Mutating a helical minibinder against shikimate kinase

The target was shikimate kinase from Betaproteobacteria, an enzyme of the pathway that supplies aromatic amino acids. The site was a mostly helical surface where leucines and a valine formed a nonpolar patch bordered by arginines.

Target sequence: MSAVVVTAGARALPARAFLVGMMGAGKSTLGRALAASLGWGFADSDDEIERRTGRSVAALFDSVGERGFRLLETHIVDELTQRANVIVATGGGAILNPRTRARLNERGCVVYLHADPDALWRRTRDDTRRPLLQVAEPRQTLAAQYRMRDPLYRECAHALVDTTAHGVARATADVLTVLLARLNAPD

Starting binder, 69 residues: MKEAEELFEDLREDFFEEMLEMLEEYDEIAGKGGEEKKPSTKELLLEEMEAYKEALEKIKKLLFEDEDQ

Predicted structure:
């Protein structure tokens, strides 16, 4: 199993990286480590949404619905991805909007942090902050989301890094290698 | 309130841009030589615009009202 997959034919990319992937894939943890290694800024889109609205993601889903949350998310991700020298960890559903997918792909190096559905379930099953897991069948819901979203992440991403078997340090090194290759690529 | 007001105005601008793009796409389809506009396409557009408007109203209430909910 390859830990890294790179999309052929990519243009030279701006000095930004965006992490996409399911909840539990390690986007924020890895993103902070990556930003520290590069001396870049770090932002998490869910954290920024919470800061701007004063409400948790769960409370937002309850008060403004999924559509309202996605409007906030689309706007916030658009703002964050225009910052110079930034790592942005995006929410798991951010790529549902095709305009967001295009923006990410054009504005930086998109890395899909992939993990097997069973690993994702083990990492998230005790997390009460996630609205999608506060249902009758949370494991089945996560698996269904994985099936629907995995193709979108793959389509959006310039590279895939598998996090199923390895810790944050190894995954961070893999992503850094991919990013530096893209930033230094000859024309 | 300043950040909340700015956020909401940005979201309203996003909404108007999205509406204009949807209307332009609808007009292009309808303007192709001899193609008839389909009522179901217009109804779907209006439903999407109304759902977007409803979501904006919920965000407005969340950002600017004193009530705890």

All structures and changes in binding described here were computed, and none was measured.

The binder began with two helices against the site. On helix 1, Leu7 lay against target Arg52 and Leu11 against target Leu72 and His75, while Glu3 paired with target Arg51, and Glu18 and Glu21 with target Arg99. On helix 2, Tyr52, Ile59 and Leu62 covered the nonpolar patch, and Glu48 paired with target Arg67. Each trial mutated the parent, meaning the best binder so far, and was judged against it.

1. With E3G, L11E, E21Q and L56R, the modelled interface deteriorated sharply, and the binder could not be placed reliably. The mutations removed acidic partners of target Arg51 and Arg99 and put charges where leucines had met target Leu71 and Leu72. Burying charge is costly and may have contributed, but no mutation was tested alone.

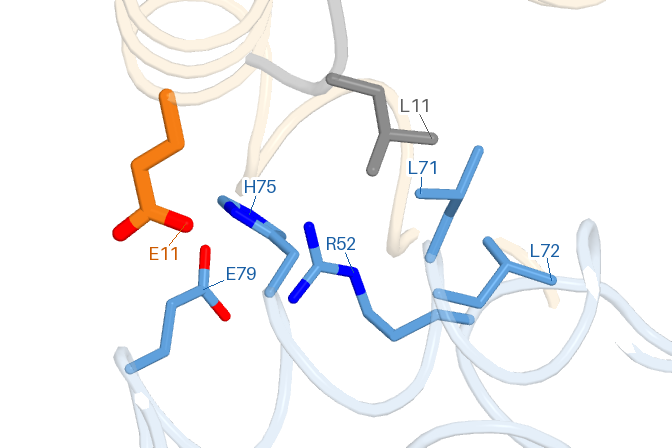
L11E overlaid on the parent's pose, with the old side chain gray, the new one orange, and target residues including Leu72 and His75 blue. These views use one predicted model apiece and draw its polar contacts as dashes; a bond that most other predictions lack is treated as absent in the text.

2. E3D, L7W, D14Q and L62Y made the modelled interface deteriorate. Binder Trp7 reached additional target residues, Leu72, His75 and Ile76, while Gln14 added a hydrogen bond to target Asp78 and Tyr62 touched target Ser63. However, the binder's shorter Asp3 lost the salt bridge to target Arg51, and its Asp10 left target His75. Wider contact did not ensure a better design.

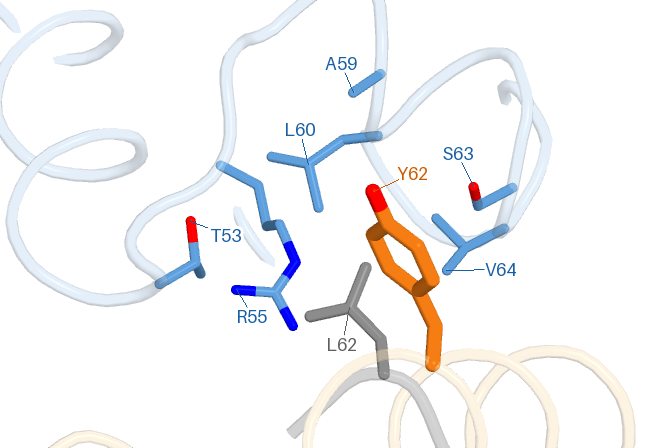
L62Y beside target Arg55, Leu60, Ser63 and Val64.

3. After E21D and K58N, the modelled interface deteriorated. Binder Asn58 still rested on target Val64, but neither Asp21 nor the unchanged Glu18 held a salt bridge to target Arg99. Leaving that arginine without a partner was the likeliest cost.

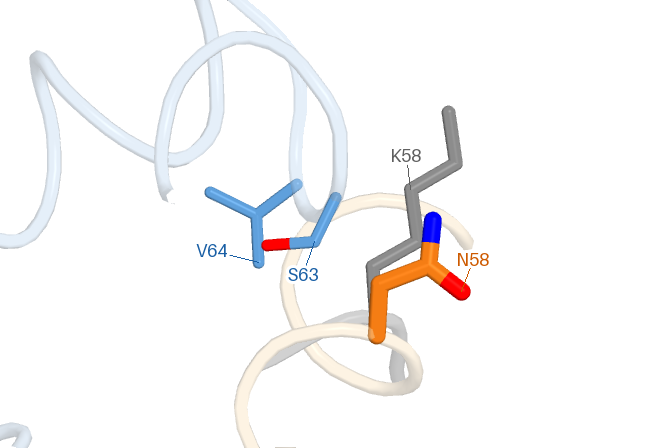
K58N beside target Ser63 and Val64.

4. L7H, L11E, E48A and L62N brought a severe deterioration, with no dependable model of the complex. Three binder leucines that had lain against the target became polar, and the acid facing target Arg67 disappeared. Both nonpolar packing and charge pairing probably suffered.

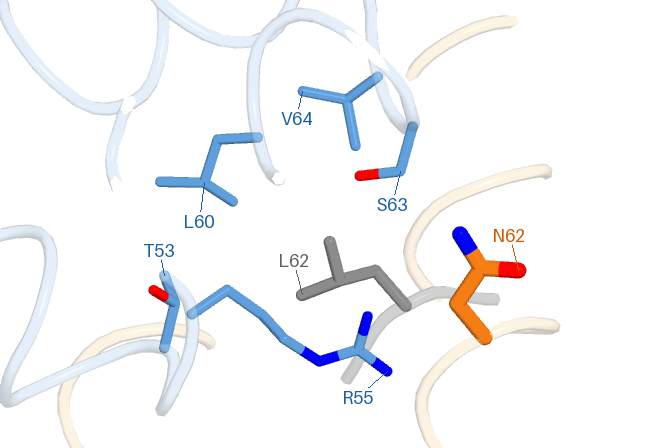
L62N overlaid on the parent's pose, near target Arg55, Leu60 and Val64.

5. F15L, L23V, Y26F and A51Q left the modelled interface essentially unchanged. Binder Gln51 kept its contact with target Arg67 and added a hydrogen bond, without evident benefit. Binder Leu15 only grazed target Leu71, and positions 23 and 26 made no lasting contact. The mutations were not kept.

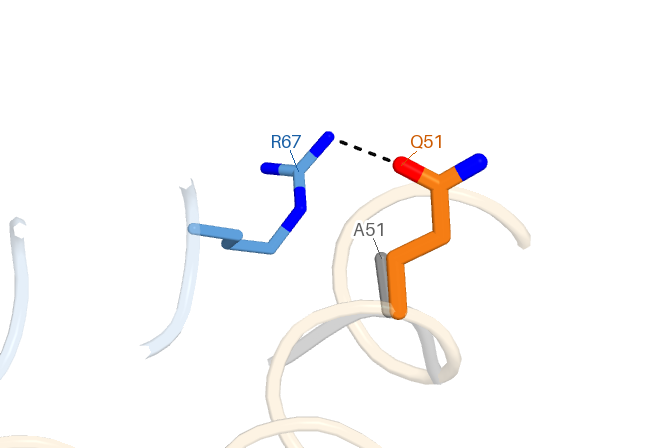
A51Q beside target Arg67.

6. When Y52L and L62F were combined, the modelled interface deteriorated. Binder Phe62 gained a backbone hydrogen bond with target Arg55 and contact with target Ala59 and Ser63, but Leu52 merely brushed target Leu71, which the tyrosine had covered. The lost ring at 52, the added bulk at 62, or both may have been responsible.

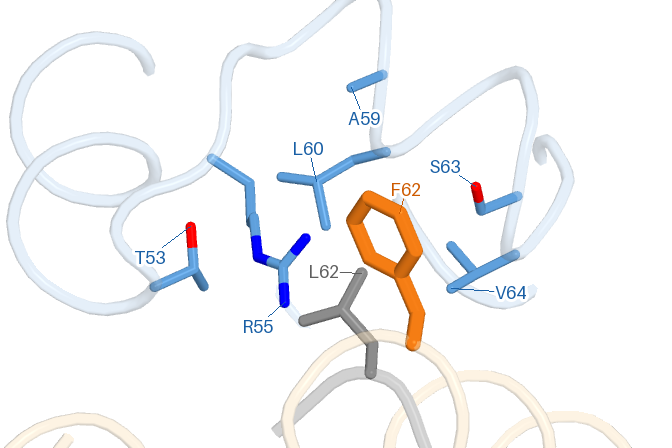
L62F among target Arg55, Ala59, Leu60, Ser63 and Val64.

7. D10A and E17I made no appreciable difference to the modelled interface. Binder Ala10 removed a negative charge near target Glu79 but gave up most of the contact with target His75, so the effects may have cancelled. Binder position 17 had no stable partner before or after. The parent was retained.

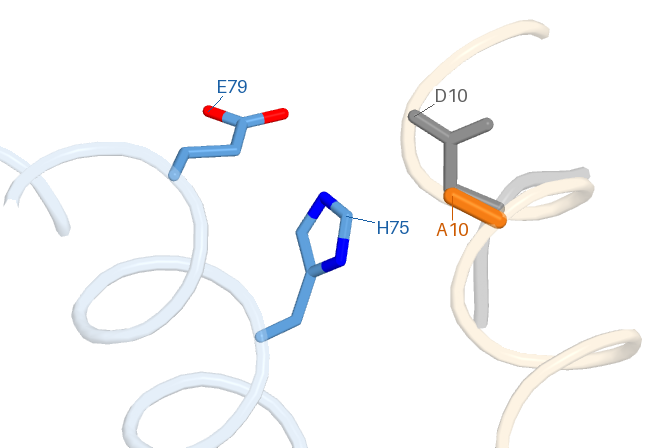
D10A beside target His75 and Glu79.

8. With E3Y, D10Q, E48D and I59W, the modelled interface deteriorated greatly, and the binder's position became uncertain. Binder Ile59 had nestled among target Val64, Gly68, Leu71 and Leu72, where tryptophan was plausibly too large. The acids paired with target Arg51 and Arg67 also changed, so crowding was only one candidate.

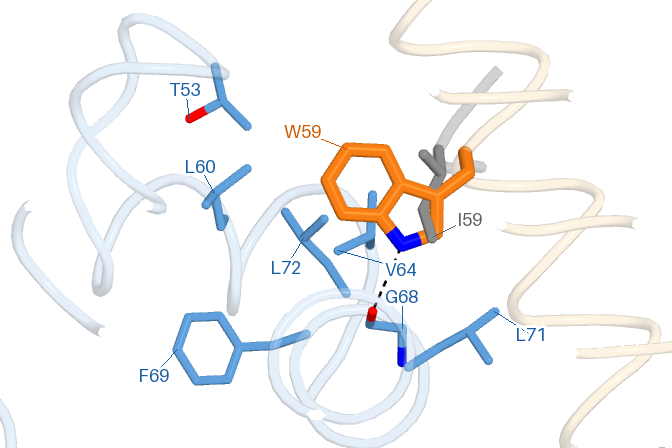
I59W among target Val64, Gly68, Leu71 and Leu72.

9. Under D27H and Q69N, the modelled interface held steady. Neither binder position, one in helix 1 and one at the chain's end, engaged the target before or after, which probably explained the indifference. Neither mutation was carried forward.

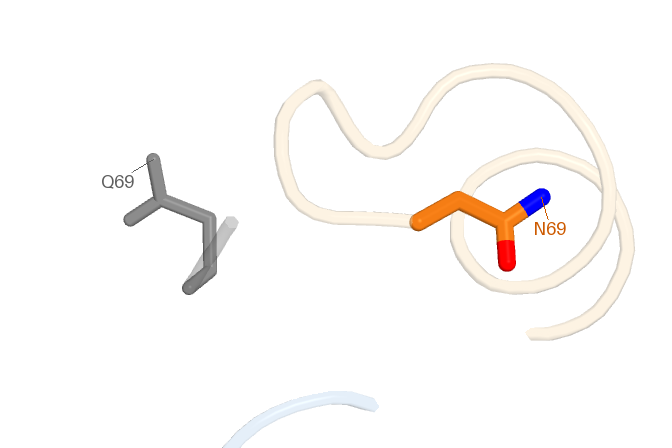
Q69N with the parent overlaid on the new pose and no target residue near enough to draw.

10. L7A, E21Q, A51R and L63F caused a steep deterioration, leaving no trustworthy bound model. Binder Ala7 offered less surface to target Arg52, and Gln21 had no charge for target Arg99. Binder Arg51 may also have repelled target Arg67, while Phe63 added bulk where leucine had met target Thr53.

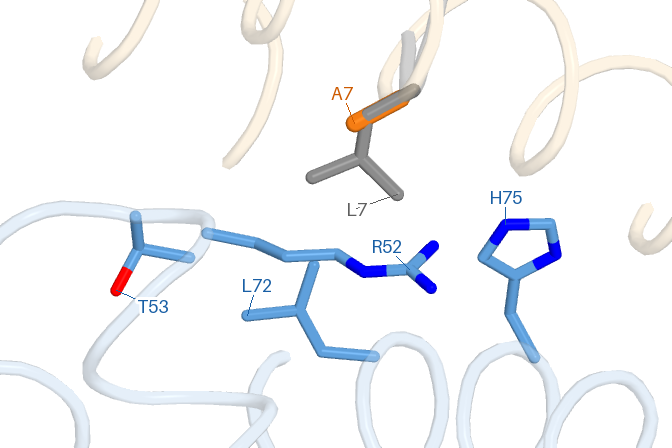
L7A near target Arg52, Thr53, Leu72 and His75.

11. Following L11F, E21V, E48D and L62A, the modelled interface deteriorated badly, and no reliable placement emerged. The binder leucine against target Leu72 and His75 became bulkier, while the one against target Leu60 and Val64 shrank. A poorer fit was plausible, as was weaker pairing with target Arg99 and Arg67.

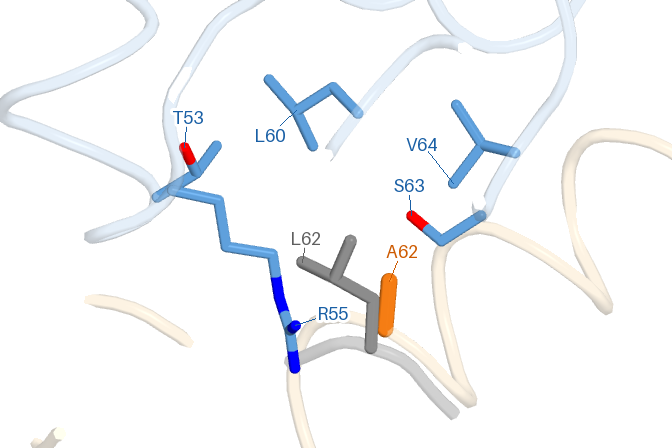
L62A near target Arg55, Leu60 and Val64.

12. E3T, E18V, L63M and E67L produced a large deterioration in the modelled interface. Binder positions 3 and 18 lost their salt bridges to target Arg51 and Arg99, and positions 63 and 67 fell away from target Thr53 and Arg55. A new bridge from binder Lys2 to target Glu79 apparently could not offset removing three acids near so many arginines.

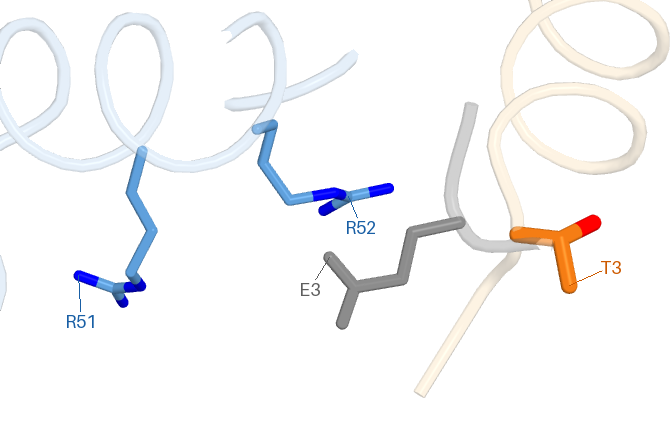
E3T beside target Arg51 and Arg52.

13. With E21D and A55G, the modelled interface improved, and this design became the parent. Binder Ala55 had rested on target Arg67, whereas Gly55 lightly touched target Val64 and Gly68. Binder Asp21 kept the bridge to target Arg99, now joined by Glu17, while Glu18 switched to a hydrogen bond with target Asn97 and Phe15 settled on target Leu71. The bridge from binder Glu3 to target Arg51 was lost, as was the contact of binder Leu63 with target Thr53. Glycine usually destabilizes helices, but removing a methyl group may have let this one sit differently. Since E21D had also appeared in trial 3, its effect seemed to depend on context.

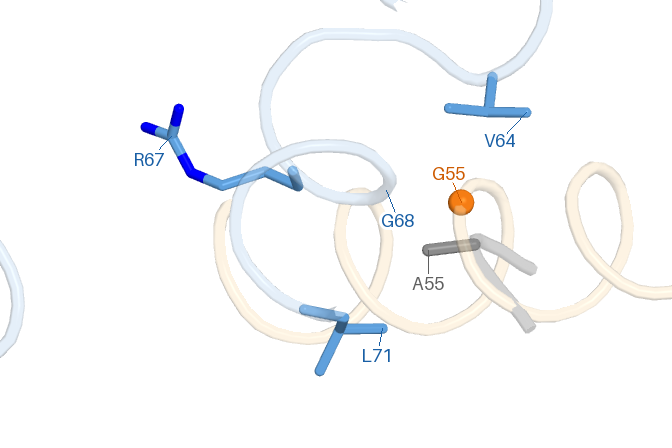
A55G near target Val64, Arg67, Gly68 and Leu71.

14. On the new parent, Y52L, L56W, K58F and L63T made the modelled interface deteriorate sharply, with no credible docking. Binder Tyr52 and Leu56 had both lain on target Leu71, and Lys58 on target Val64, so reshaping all three probably spoiled the fit. Binder Leu63 had no lasting contact to lose.

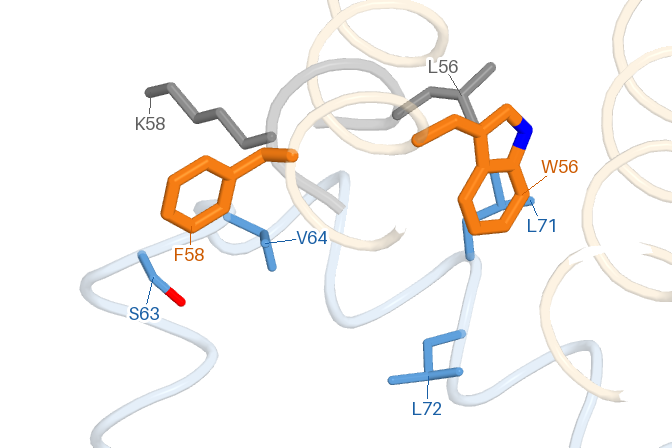
K58F and L56W near target Ser63, Val64, Leu71 and Leu72.

15. A51D and K58Y led to a severe deterioration, and the modelled binding position was lost. Binder Ala51 had touched target Arg67, where an acid might have seemed welcome, and Lys58 had touched target Val64. A rigid ring at 58 may have fitted poorly, but the contacts did not settle the cause.

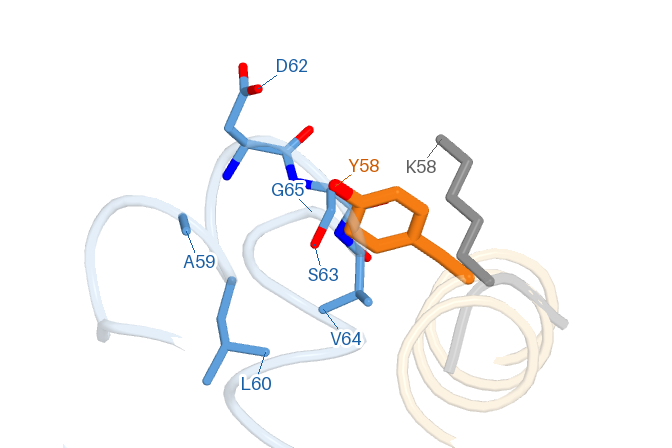
K58Y overlaid on the parent's pose, near target Asp62, Ser63 and Val64.

16. With L11M, E17D, E48F and L56M, the modelled interface deteriorated greatly, and the complex could not be predicted with confidence. Binder Phe48 could form no salt bridge with target Arg67, and Asp17 had less reach toward target Arg99. Flexible methionines replaced two leucines on target Leu71, possibly loosening that packing.

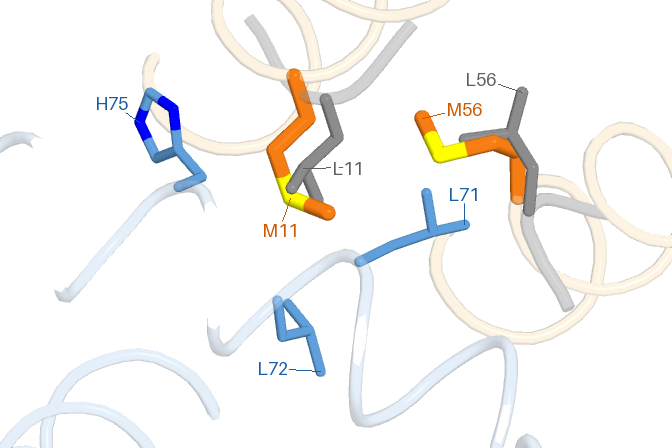
L11M and L56M near target Leu71, Leu72 and His75.

17. A4R, K53R, K58N and L62V improved the modelled interface and were kept. Binder Arg4 gained a hydrogen bond to the backbone of target Thr53, and Asn58 gained one to the backbone of target Ser63 while staying on Val64. Binder Val62 kept target Arg55 but let go of Val64, and binder Arg53 made no stable contact. Binder Glu3 now bridged target Arg51 and Arg52, and Leu63 returned to target Thr53. The new polar contacts plausibly helped, though no single mutation could be credited.

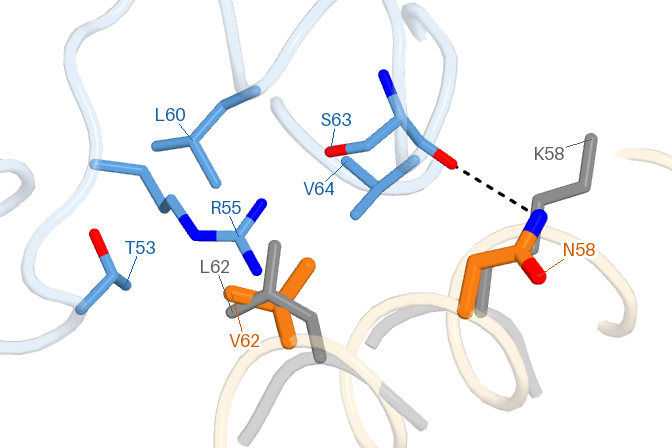
L62V and K58N near target Arg55, Ser63 and Val64.

The best design came from trial 17 and carried A4R, E21D, K53R, A55G, K58N and L62V. Its interface was confidently modelled, and it was predicted to bind better than the starting design.

Final sequence: MKEREELFEDLREDFFEEMLDMLEEYDEIAGKGGEEKKPSTKELLLEEMEAYREGLENIKKVLFEDEDQ

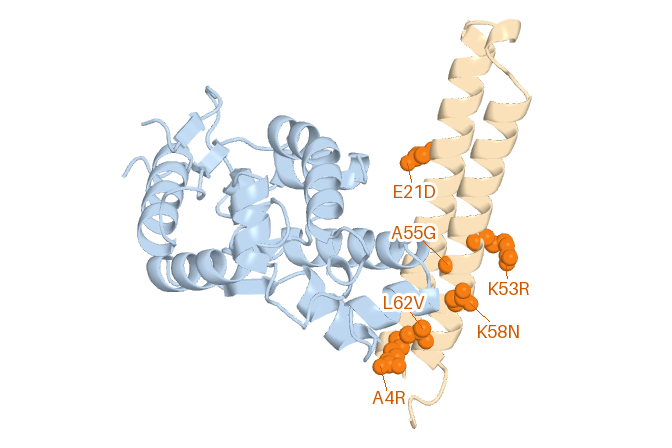
The final complex, with the target pale blue, the binder pale orange and the side chains that differ from the start as orange spheres.

The predictions favored a nonpolar center, with binder Leu11, Phe15, Tyr52 and Ile59 gathered on target Leu71 and its neighbors. Around it they favored acids facing arginines: binder Glu3 at target Arg51 and Arg52, Glu17 and Asp21 at target Arg99, and Glu48 at target Arg67. Compact residues suited helix 2, with glycine at 55, asparagine at 58 and valine at 62, while arginine at binder position 4 reached the target backbone. These preferences were inferred from combined mutations.

The predictions disfavored every design that replaced binder Leu11, Glu48, Tyr52 or Leu56, put an aromatic ring at 58, 59 or 62, put a charge at 51, or left target Arg99 unpaired. Overall, they favored modestly sized side chains and well-placed polar partners over added bulk.